Researcher: The target is a pentapeptide repeat-containing protein from Frankia.

Target sequence: MNFREIRDGLKMRVPSIDENDLLETSALFRGEFDYRLALLVGEQSGVRGEGSVSRSVVRASLTGSAFSYLDVADTAIRDSDLSNASFEKITARRVEFQGCRMTGWRGVFEVASDVAFIDCRLDYSTLEFRRASGTVLFKECQLGETSIRGSLDGSFFAECDLSGVDFEASSAARCDLSTSRLSGARGLSSLRGARISHDQIFLAAETVLAECGIEVID

Starting nanobody: QVQLQESGGGLVMTGGSLRLSCAVSGRTASNYDMAWFRQAPGKEREFVSGMSYDGSSTYSADSVKDRFTISRDKTKNTVYLQMNSLKPEDTAVYYCAAGFPPPTEGGYLEDDLDYWGQGTQVTVSS

Here is the predicted structure of the unmutated complex.
């Protein structure tokens, strides 16, 4: 079992993939699918499907595609275009999105345990985490104008651009935003238990006061 | 989308045998790794036995390794736990579970299974 270091002593599991044993496969995501031990490549824009992917690598275009459910485990999605795709019900364990374009992406997670988004563009996306599951990491991501809802317990936003993000968290114990840009972020009052740094105090206080109905004047 | 239903529990005498069944239904029911867990009163749920989706690998807790056997009927989408030489310590609610768990030295971790049945009671009397 391999781990990614998040910060001092805190780590998360990485996908368990034997990349030397993957069979390169032209991805077909329309309808029902199950992929295992595959390097999935291709163009699958505008499809509707559902199924599972495990112990695989995905390098595919899924622009505008919709998935009514996905069970994803020990899988890396790399350098893929998921713009405007809708993942309507995701169970994800030990999953990495790396270098993906996800502008306007919709992701509704039933389970998100050891899920990482690394160097992804998630502007204008919608993320929902329906229950506390496990560690979720966003590292060096752009999440401008993104809507984030649900349980953010144990979530880490490392070196991210969260400009204009709208938070509607149901819980946020140990959620860490301390290294991320929060310009124009909203819904900070929903982040009970979250951590920020000193540099963020002025912007956070102004937002929270406004959410309490207290007008800040010049 | 994956549904699990256990059956075959009941009362059995020490030294007896029992076979539990787990009916698996859903669109891709045959694609999951399967496991049995059990929970005795006042104890944490513990791994009993597991099987890869194609049956090529099986795993068992040390406490049951020589007595319990996991198997699968591919045509019925049913997973079985054959329990032999039963002891009072085997008294528990037995749960069927499904997912894509990576194996560990101790079998499958409970937190890596996504779908669970409601459980079936096994009681081993003296």
């Amino acid at each position: 079992m391999n781990f990614r270091e998040i910060r001092d002593g805190l780590k998360m599991r990485v996908p368990s993939i034997d990349e030397n044993d993957l069979l390169e496969t032209s991805a077909l995501f329309r309808g029902e699918f199950d992929y295992r031990l595959a390097l999935l490549v291709g163009e699958q824009s505008g499809v509707r499907g559902e199924g599972s992917v495990s112990r695989s690598v995905v390098r595919a275009s899924l622009t505008g595609s919709a998935f009514s459910y996905l069970d994803v485990a020990d899988t890396a999605i790399r350098d893929s275009d998921l713009s405007n795709a809708s993942f309507e019900k995701i169970t994800a364990r030990r999953v990495e999105f790396q270098g993906c374009r996800m502008t306007g992406w919709r992701g509704v997670f039933e389970v998100a345990s050891d899920v990482a988004f690394i160097d992804c563009r998630l502007d204008y996306s919608t993320l929902e985490f329906r229950r506390a599951s496990g560690t979720v990491l966003f590292k060096e991501c752009q999440l401008g104008e993104t809507s984030i809802r649900g349980s953010l317990d144990g979530s880490f936003f490392a070196e991210c651009d969260l400009s204009g993000v709208d938070f509607e968290a149901s819980s946020a114990a140990r959620c860490d935003l301390s290294t991320s840009r929060l310009s124009g972020a909203r819904g900070l009052s929903s982040l009970r238990g979250a951590r920020i740094s000193h540099d963020q105090i002025f912007l956070a206080a102004e937002t929270v006061l406004a959410e309490c109905g207290i007008e800040v004047i010049d | 989308q994956v549904q699990l239903q256990e059956s075959g529990g009941g009362l059995v005498m020490t030294g007896g045998s029992l076979r539990l069944s787990c009916a698996v239904s859903g669109r891709t029911a045959s694609n999951y790794d399967m496991a049995w867990f059990r929970q005795a009163p006042g104890k944490e749920r513990e791994f009993v036995s597991g099987m890869s989706y194609d049956g090529s690998s099986t795993y068992s807790a040390d406490s049951v390794k020589d007595r319990f056997t996991i198997s699968r009927d591919k045509t019925k989408n049913t997973v079985y736990l054959q329990m032999n030489s039963l002891k009072p310590e085997d008294t528990a609610v037995y749960y069927c579970a499904a997912g894509f768990p990576p194996p560990t030295e101790g079998g499958y971790l409970e937190d890596d299974l996504d779908y669970w049945g409601q459980g079936t009671q096994v009681t081993v009397s003296s």

All structures and outcomes here are computed predictions, not measurements.

In sequential numbering, the binder's Y115 in CDR3 lies against target D71 and hydrogen-bonds to it. What does Y115R do?

Modeller: It is predicted to destabilize the complex. Arginine forms a salt bridge with D71, but apparently that alone does not make up for the tyrosine's contacts. The starting design remains the parent sequence, the best so far, on which each variant is built.

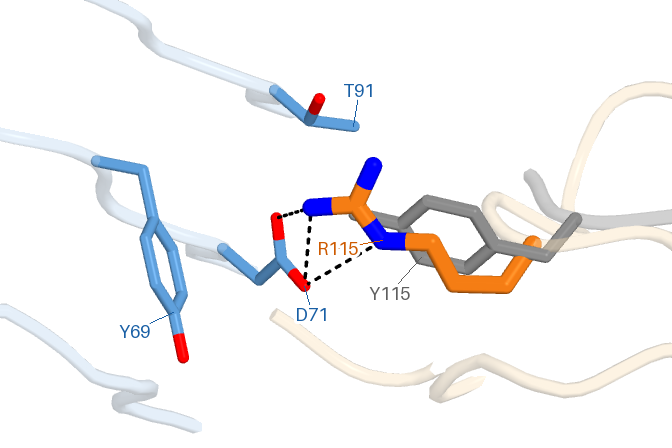
Y115R near target Y69, D71 and T91, with the old side chain gray, the new one orange and target residues blue. Throughout, dashed lines are the polar contacts of just the one model drawn; the text counts only contacts that most of the models share.

Researcher: Binder L113 only grazes target R93. What if L113K is combined with Y115V, replacing the tyrosine at target D71?

Modeller: The pair is predicted to destabilize the complex greatly, and no reliable pose emerges. Valine cannot hydrogen-bond to D71 through its side chain, and lysine may repel R93, but their effects cannot be separated.

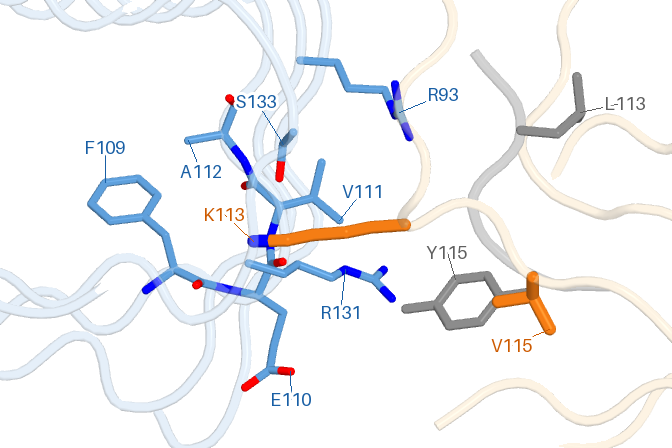
L113K and Y115V overlaid on the parent's pose, with target residues including R93, E110 and V111.

Researcher: In CDR2, binder Y53 rests against target R36. How does Y53D fare?

Modeller: Strong destabilization is predicted. Aspartate might seem a natural partner for arginine, but the binder can no longer be placed with confidence. A broad ring may offer R36 a surface that a short carboxylate cannot.

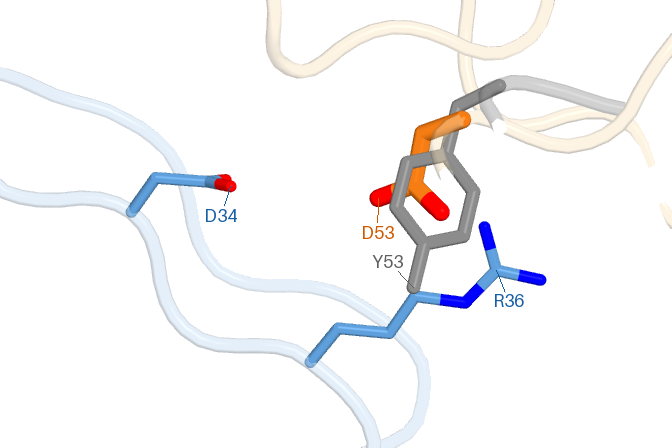
Y53D beside target D34 and R36.

Researcher: Binder F100 touches target S52, S54 and A73, with a backbone hydrogen bond to R94, while binder P102 contacts target M1 and R94. What about F100W with P102V?

Modeller: Together they are predicted to destabilize the complex severely, leaving the pose uncertain. Tryptophan may be too bulky, or losing proline may loosen CDR3.

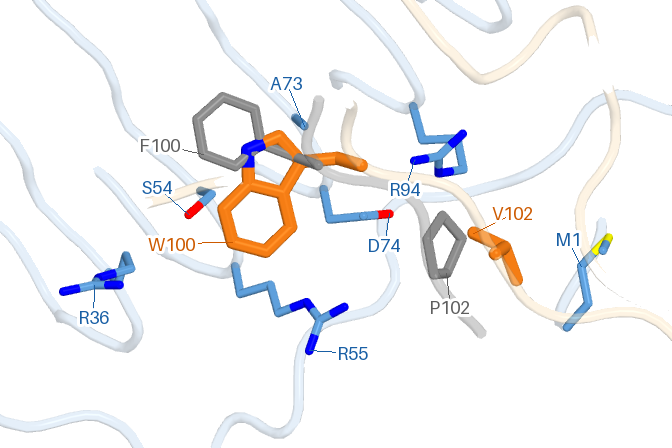
F100W and P102V among target residues including M1, S54, A73 and R94.

Researcher: Binder P103 brushes target R55, and binder D111 has a backbone hydrogen bond to target R93. What happens with P103S and D111F?

Modeller: The predicted complex is much less stable, with no dependable contacts to inspect. Removing an acid near R93 could be costly, as could making the loop more flexible.

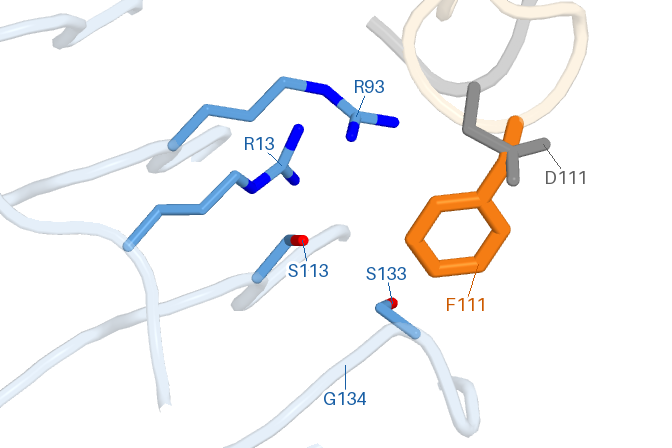
D111F with target residues including R13 and R93.

Researcher: Binder D112 forms salt bridges with target R13 and R94. What does D112S do?

Modeller: This mutation is predicted to destabilize the complex sharply. The pose is unresolved, but a neutral serine cannot form those bridges, which suggests that the negative charge matters.

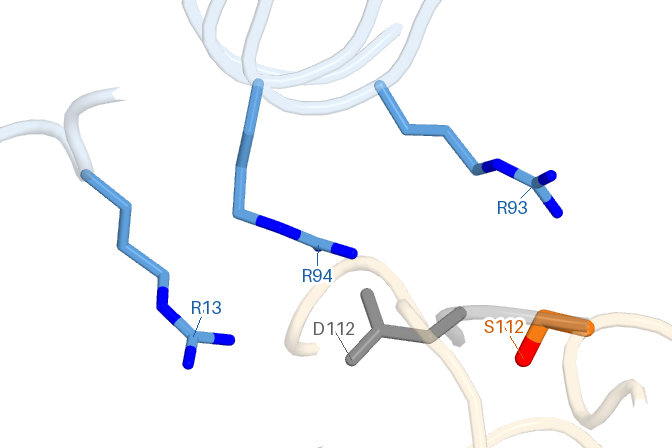
D112S beside target R13, R93 and R94.

Researcher: In CDR1, binder N31 sits against target D34 and has a backbone hydrogen bond to R36. And N31D?

Modeller: It is predicted to destabilize the complex. No trustworthy pose results, though repulsion between the new carboxylate and D34 is a plausible cause.

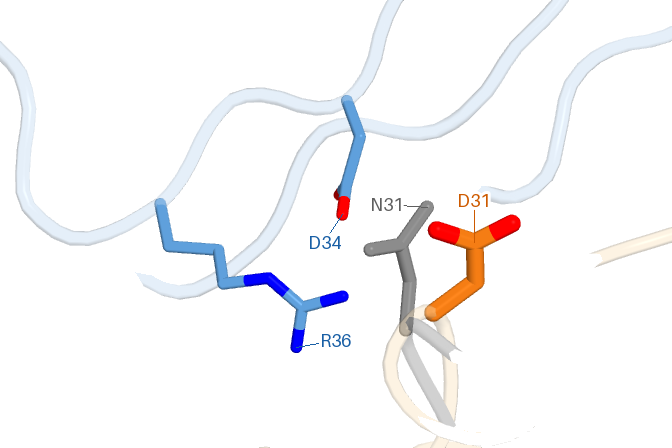
N31D near target D34 and R36.

Researcher: Y53F removes a hydroxyl from the binder ring on target R36, and F100Y adds one to the ring on target S52, S54 and A73. How do they fare together?

Modeller: They are predicted to destabilize the complex greatly, and the binder's placement becomes unclear. The added hydroxyl may crowd its neighbours, or the removed one may matter in a way the contacts do not show.

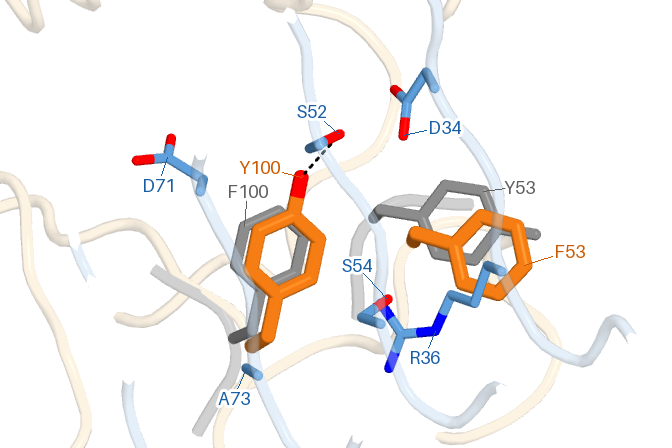
Y53F and F100Y with target residues including R36, S52, S54 and A73.

Researcher: What about Y115L alone, at the binder tyrosine that hydrogen-bonds to target D71?

Modeller: A large loss of stability is predicted, without a credible pose. Leucine offers the carboxylate no hydrogen-bond donor, which may explain why it fares worse than arginine.

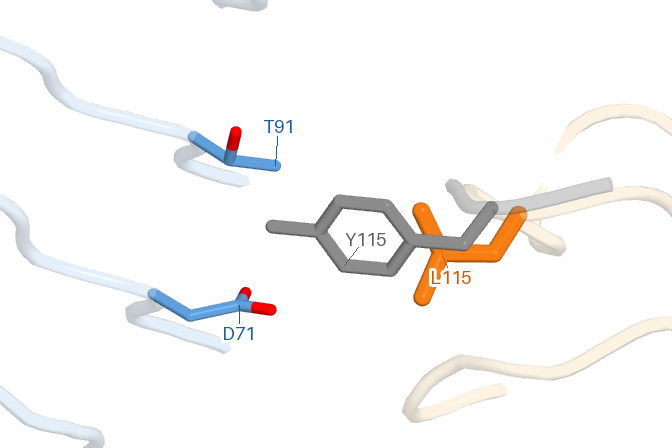
Y115L beside target D71 and T91.

Researcher: Binder Y32 also hydrogen-bonds to target D71. What does Y32F change?

Modeller: Predicted stability is about the same, so the parent sequence stays. Phenylalanine makes only faint contact with D71. Elsewhere, binder F100 gains contact with D71, and binder R27 loses its salt bridge to target E32. This hydroxyl seems dispensable.

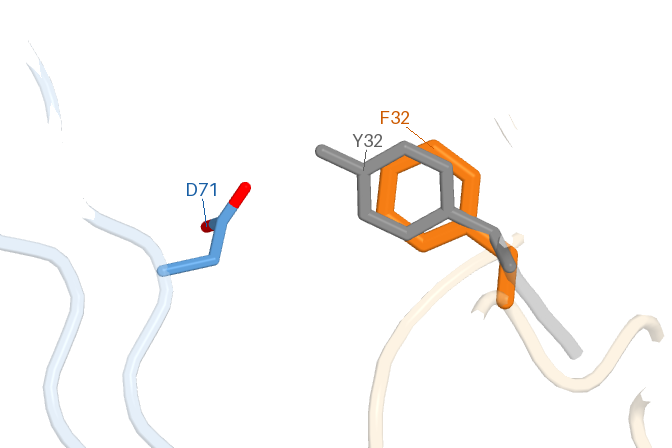
Y32F next to target D71.

Researcher: And Y32E, replacing that same partner of target D71?

Modeller: That variant is predicted to destabilize the complex severely. Its geometry is uncertain, but it removes the ring and probably puts like charges together, neither of which phenylalanine does.

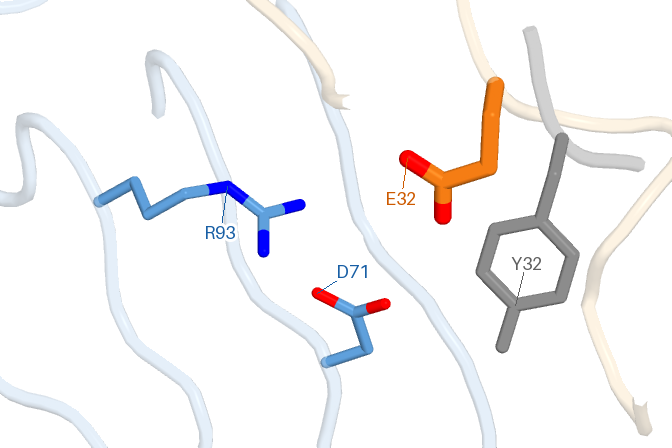
Y32E near target D71 and R93.

Researcher: Binder R27 lies against target E32 and E50, forming salt bridges with both. What follows from R27M?

Modeller: The prediction is a far less stable complex with no well-defined pose. Methionine keeps a long side chain but lacks the positive charge that this acidic patch probably favors.

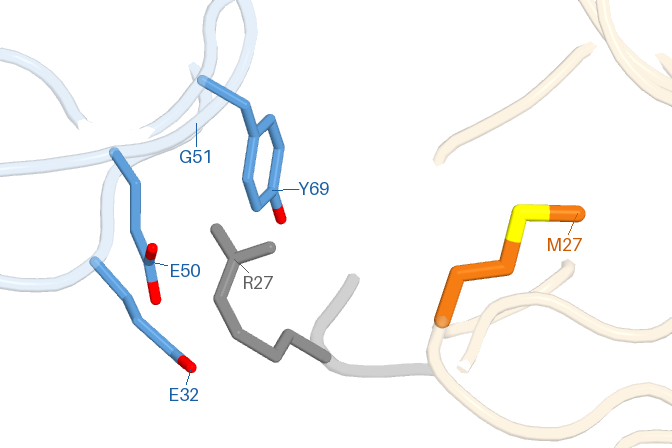
R27M overlaid on the parent's pose, near target E32, E50, G51 and Y69.

Researcher: D112E lengthens the binder acid that pairs with target R13 and R94. What is the result?

Modeller: It is predicted to stabilize the complex, and this variant becomes the parent sequence. Glutamate keeps both bridges and adds one to target R93, so its extra methylene may position the charge better among the arginines.

Binder R27 also shifts, gaining a salt bridge to target D34 and a hydrogen bond to the backbone of target F33, while losing its packing against E32 and its bridge to E50.

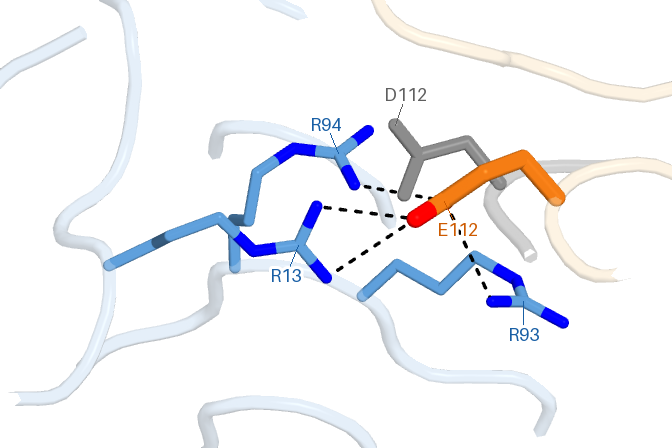
D112E among target R13, R93 and R94.

Researcher: On that parent, binder P102 contacts target M1 and R94, and binder Y115 still hydrogen-bonds to target D71. What about P102Q with Y115K?

Modeller: The pair is predicted to stabilize the complex further, and both mutations join the parent sequence. Glutamine retains proline's contacts and adds a hydrogen bond to target R13, while lysine forms a salt bridge with D71.

Binder N31 trades its hydrogen bond to target D34 for bonds to S52 and the Y35 backbone, and settles against R36. Binder E112 loses its bridge to target R93. Neither mutation can take the credit alone, especially since Y115R also bridges to D71 yet is predicted to destabilize the complex.

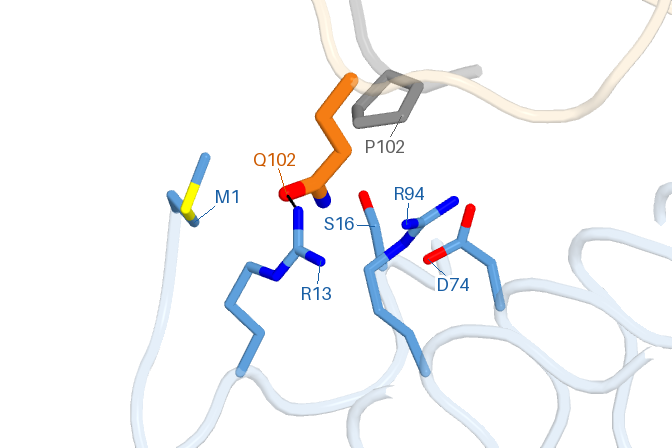
P102Q with target residues including M1, R13 and R94.

Researcher: Binder F100 now lies against target S54 and A73, keeping its backbone hydrogen bond to R94. What does F100N do?

Modeller: It is predicted to destabilize the complex greatly, so the parent sequence stands. Asparagine keeps the backbone bond and the A73 contact but loses S54. Binder N31 regains its hydrogen bond to target D34 and loses the one to Y35. The phenyl ring probably fills space that a small amide leaves open.

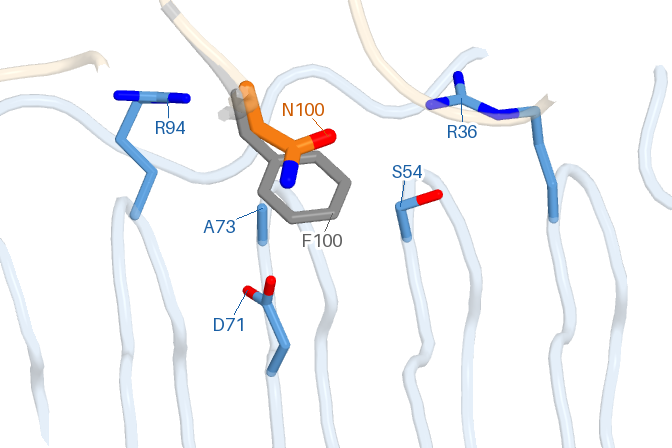
F100N with target residues including S54, A73 and R94.

Researcher: Which design is best overall?

Modeller: The one carrying P102Q, D112E and Y115K. Its complex is predicted to be far more stable than the starting one, with moderate confidence in the modelled interface.

Final sequence: QVQLQESGGGLVMTGGSLRLSCAVSGRTASNYDMAWFRQAPGKEREFVSGMSYDGSSTYSADSVKDRFTISRDKTKNTVYLQMNSLKPEDTAVYYCAAGFPQPTEGGYLEDELDKWGQGTQVTVSS

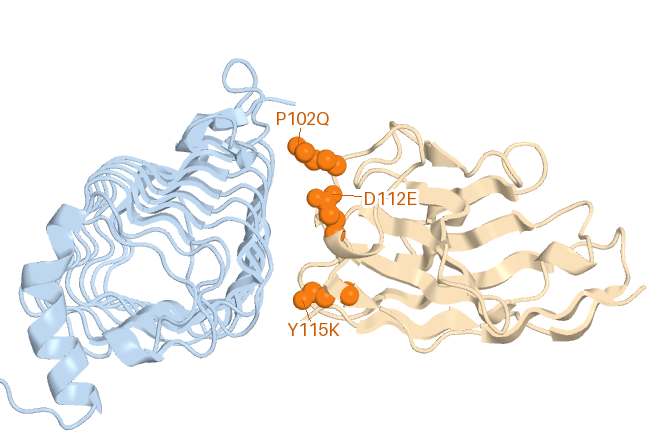
The final complex, with the target pale blue, the binder pale orange and the side chains changed by P102Q, D112E and Y115K as orange spheres.

Researcher: What does this target want from a binder?

Modeller: The predictions favor matching its charged patches. Target R13, R93 and R94 suit acids in CDR3, with binder E112 pairing with R13 and R94, and binder D114 with R93. Target E32 suits the positive charge of binder R27. Target D71 suits an aromatic ring at binder position 32 and a hydrogen-bond donor at 115, either tyrosine or, alongside Q102, lysine.

They also favor keeping binder F100 against target S54 and A73, binder Y53 against target R36 and R55, and a neutral amide at binder position 31. They argue against acids at binder positions 31, 32 and 53, removing the charge at 27 or 112, an aliphatic side chain at 115, and a small polar one at 100.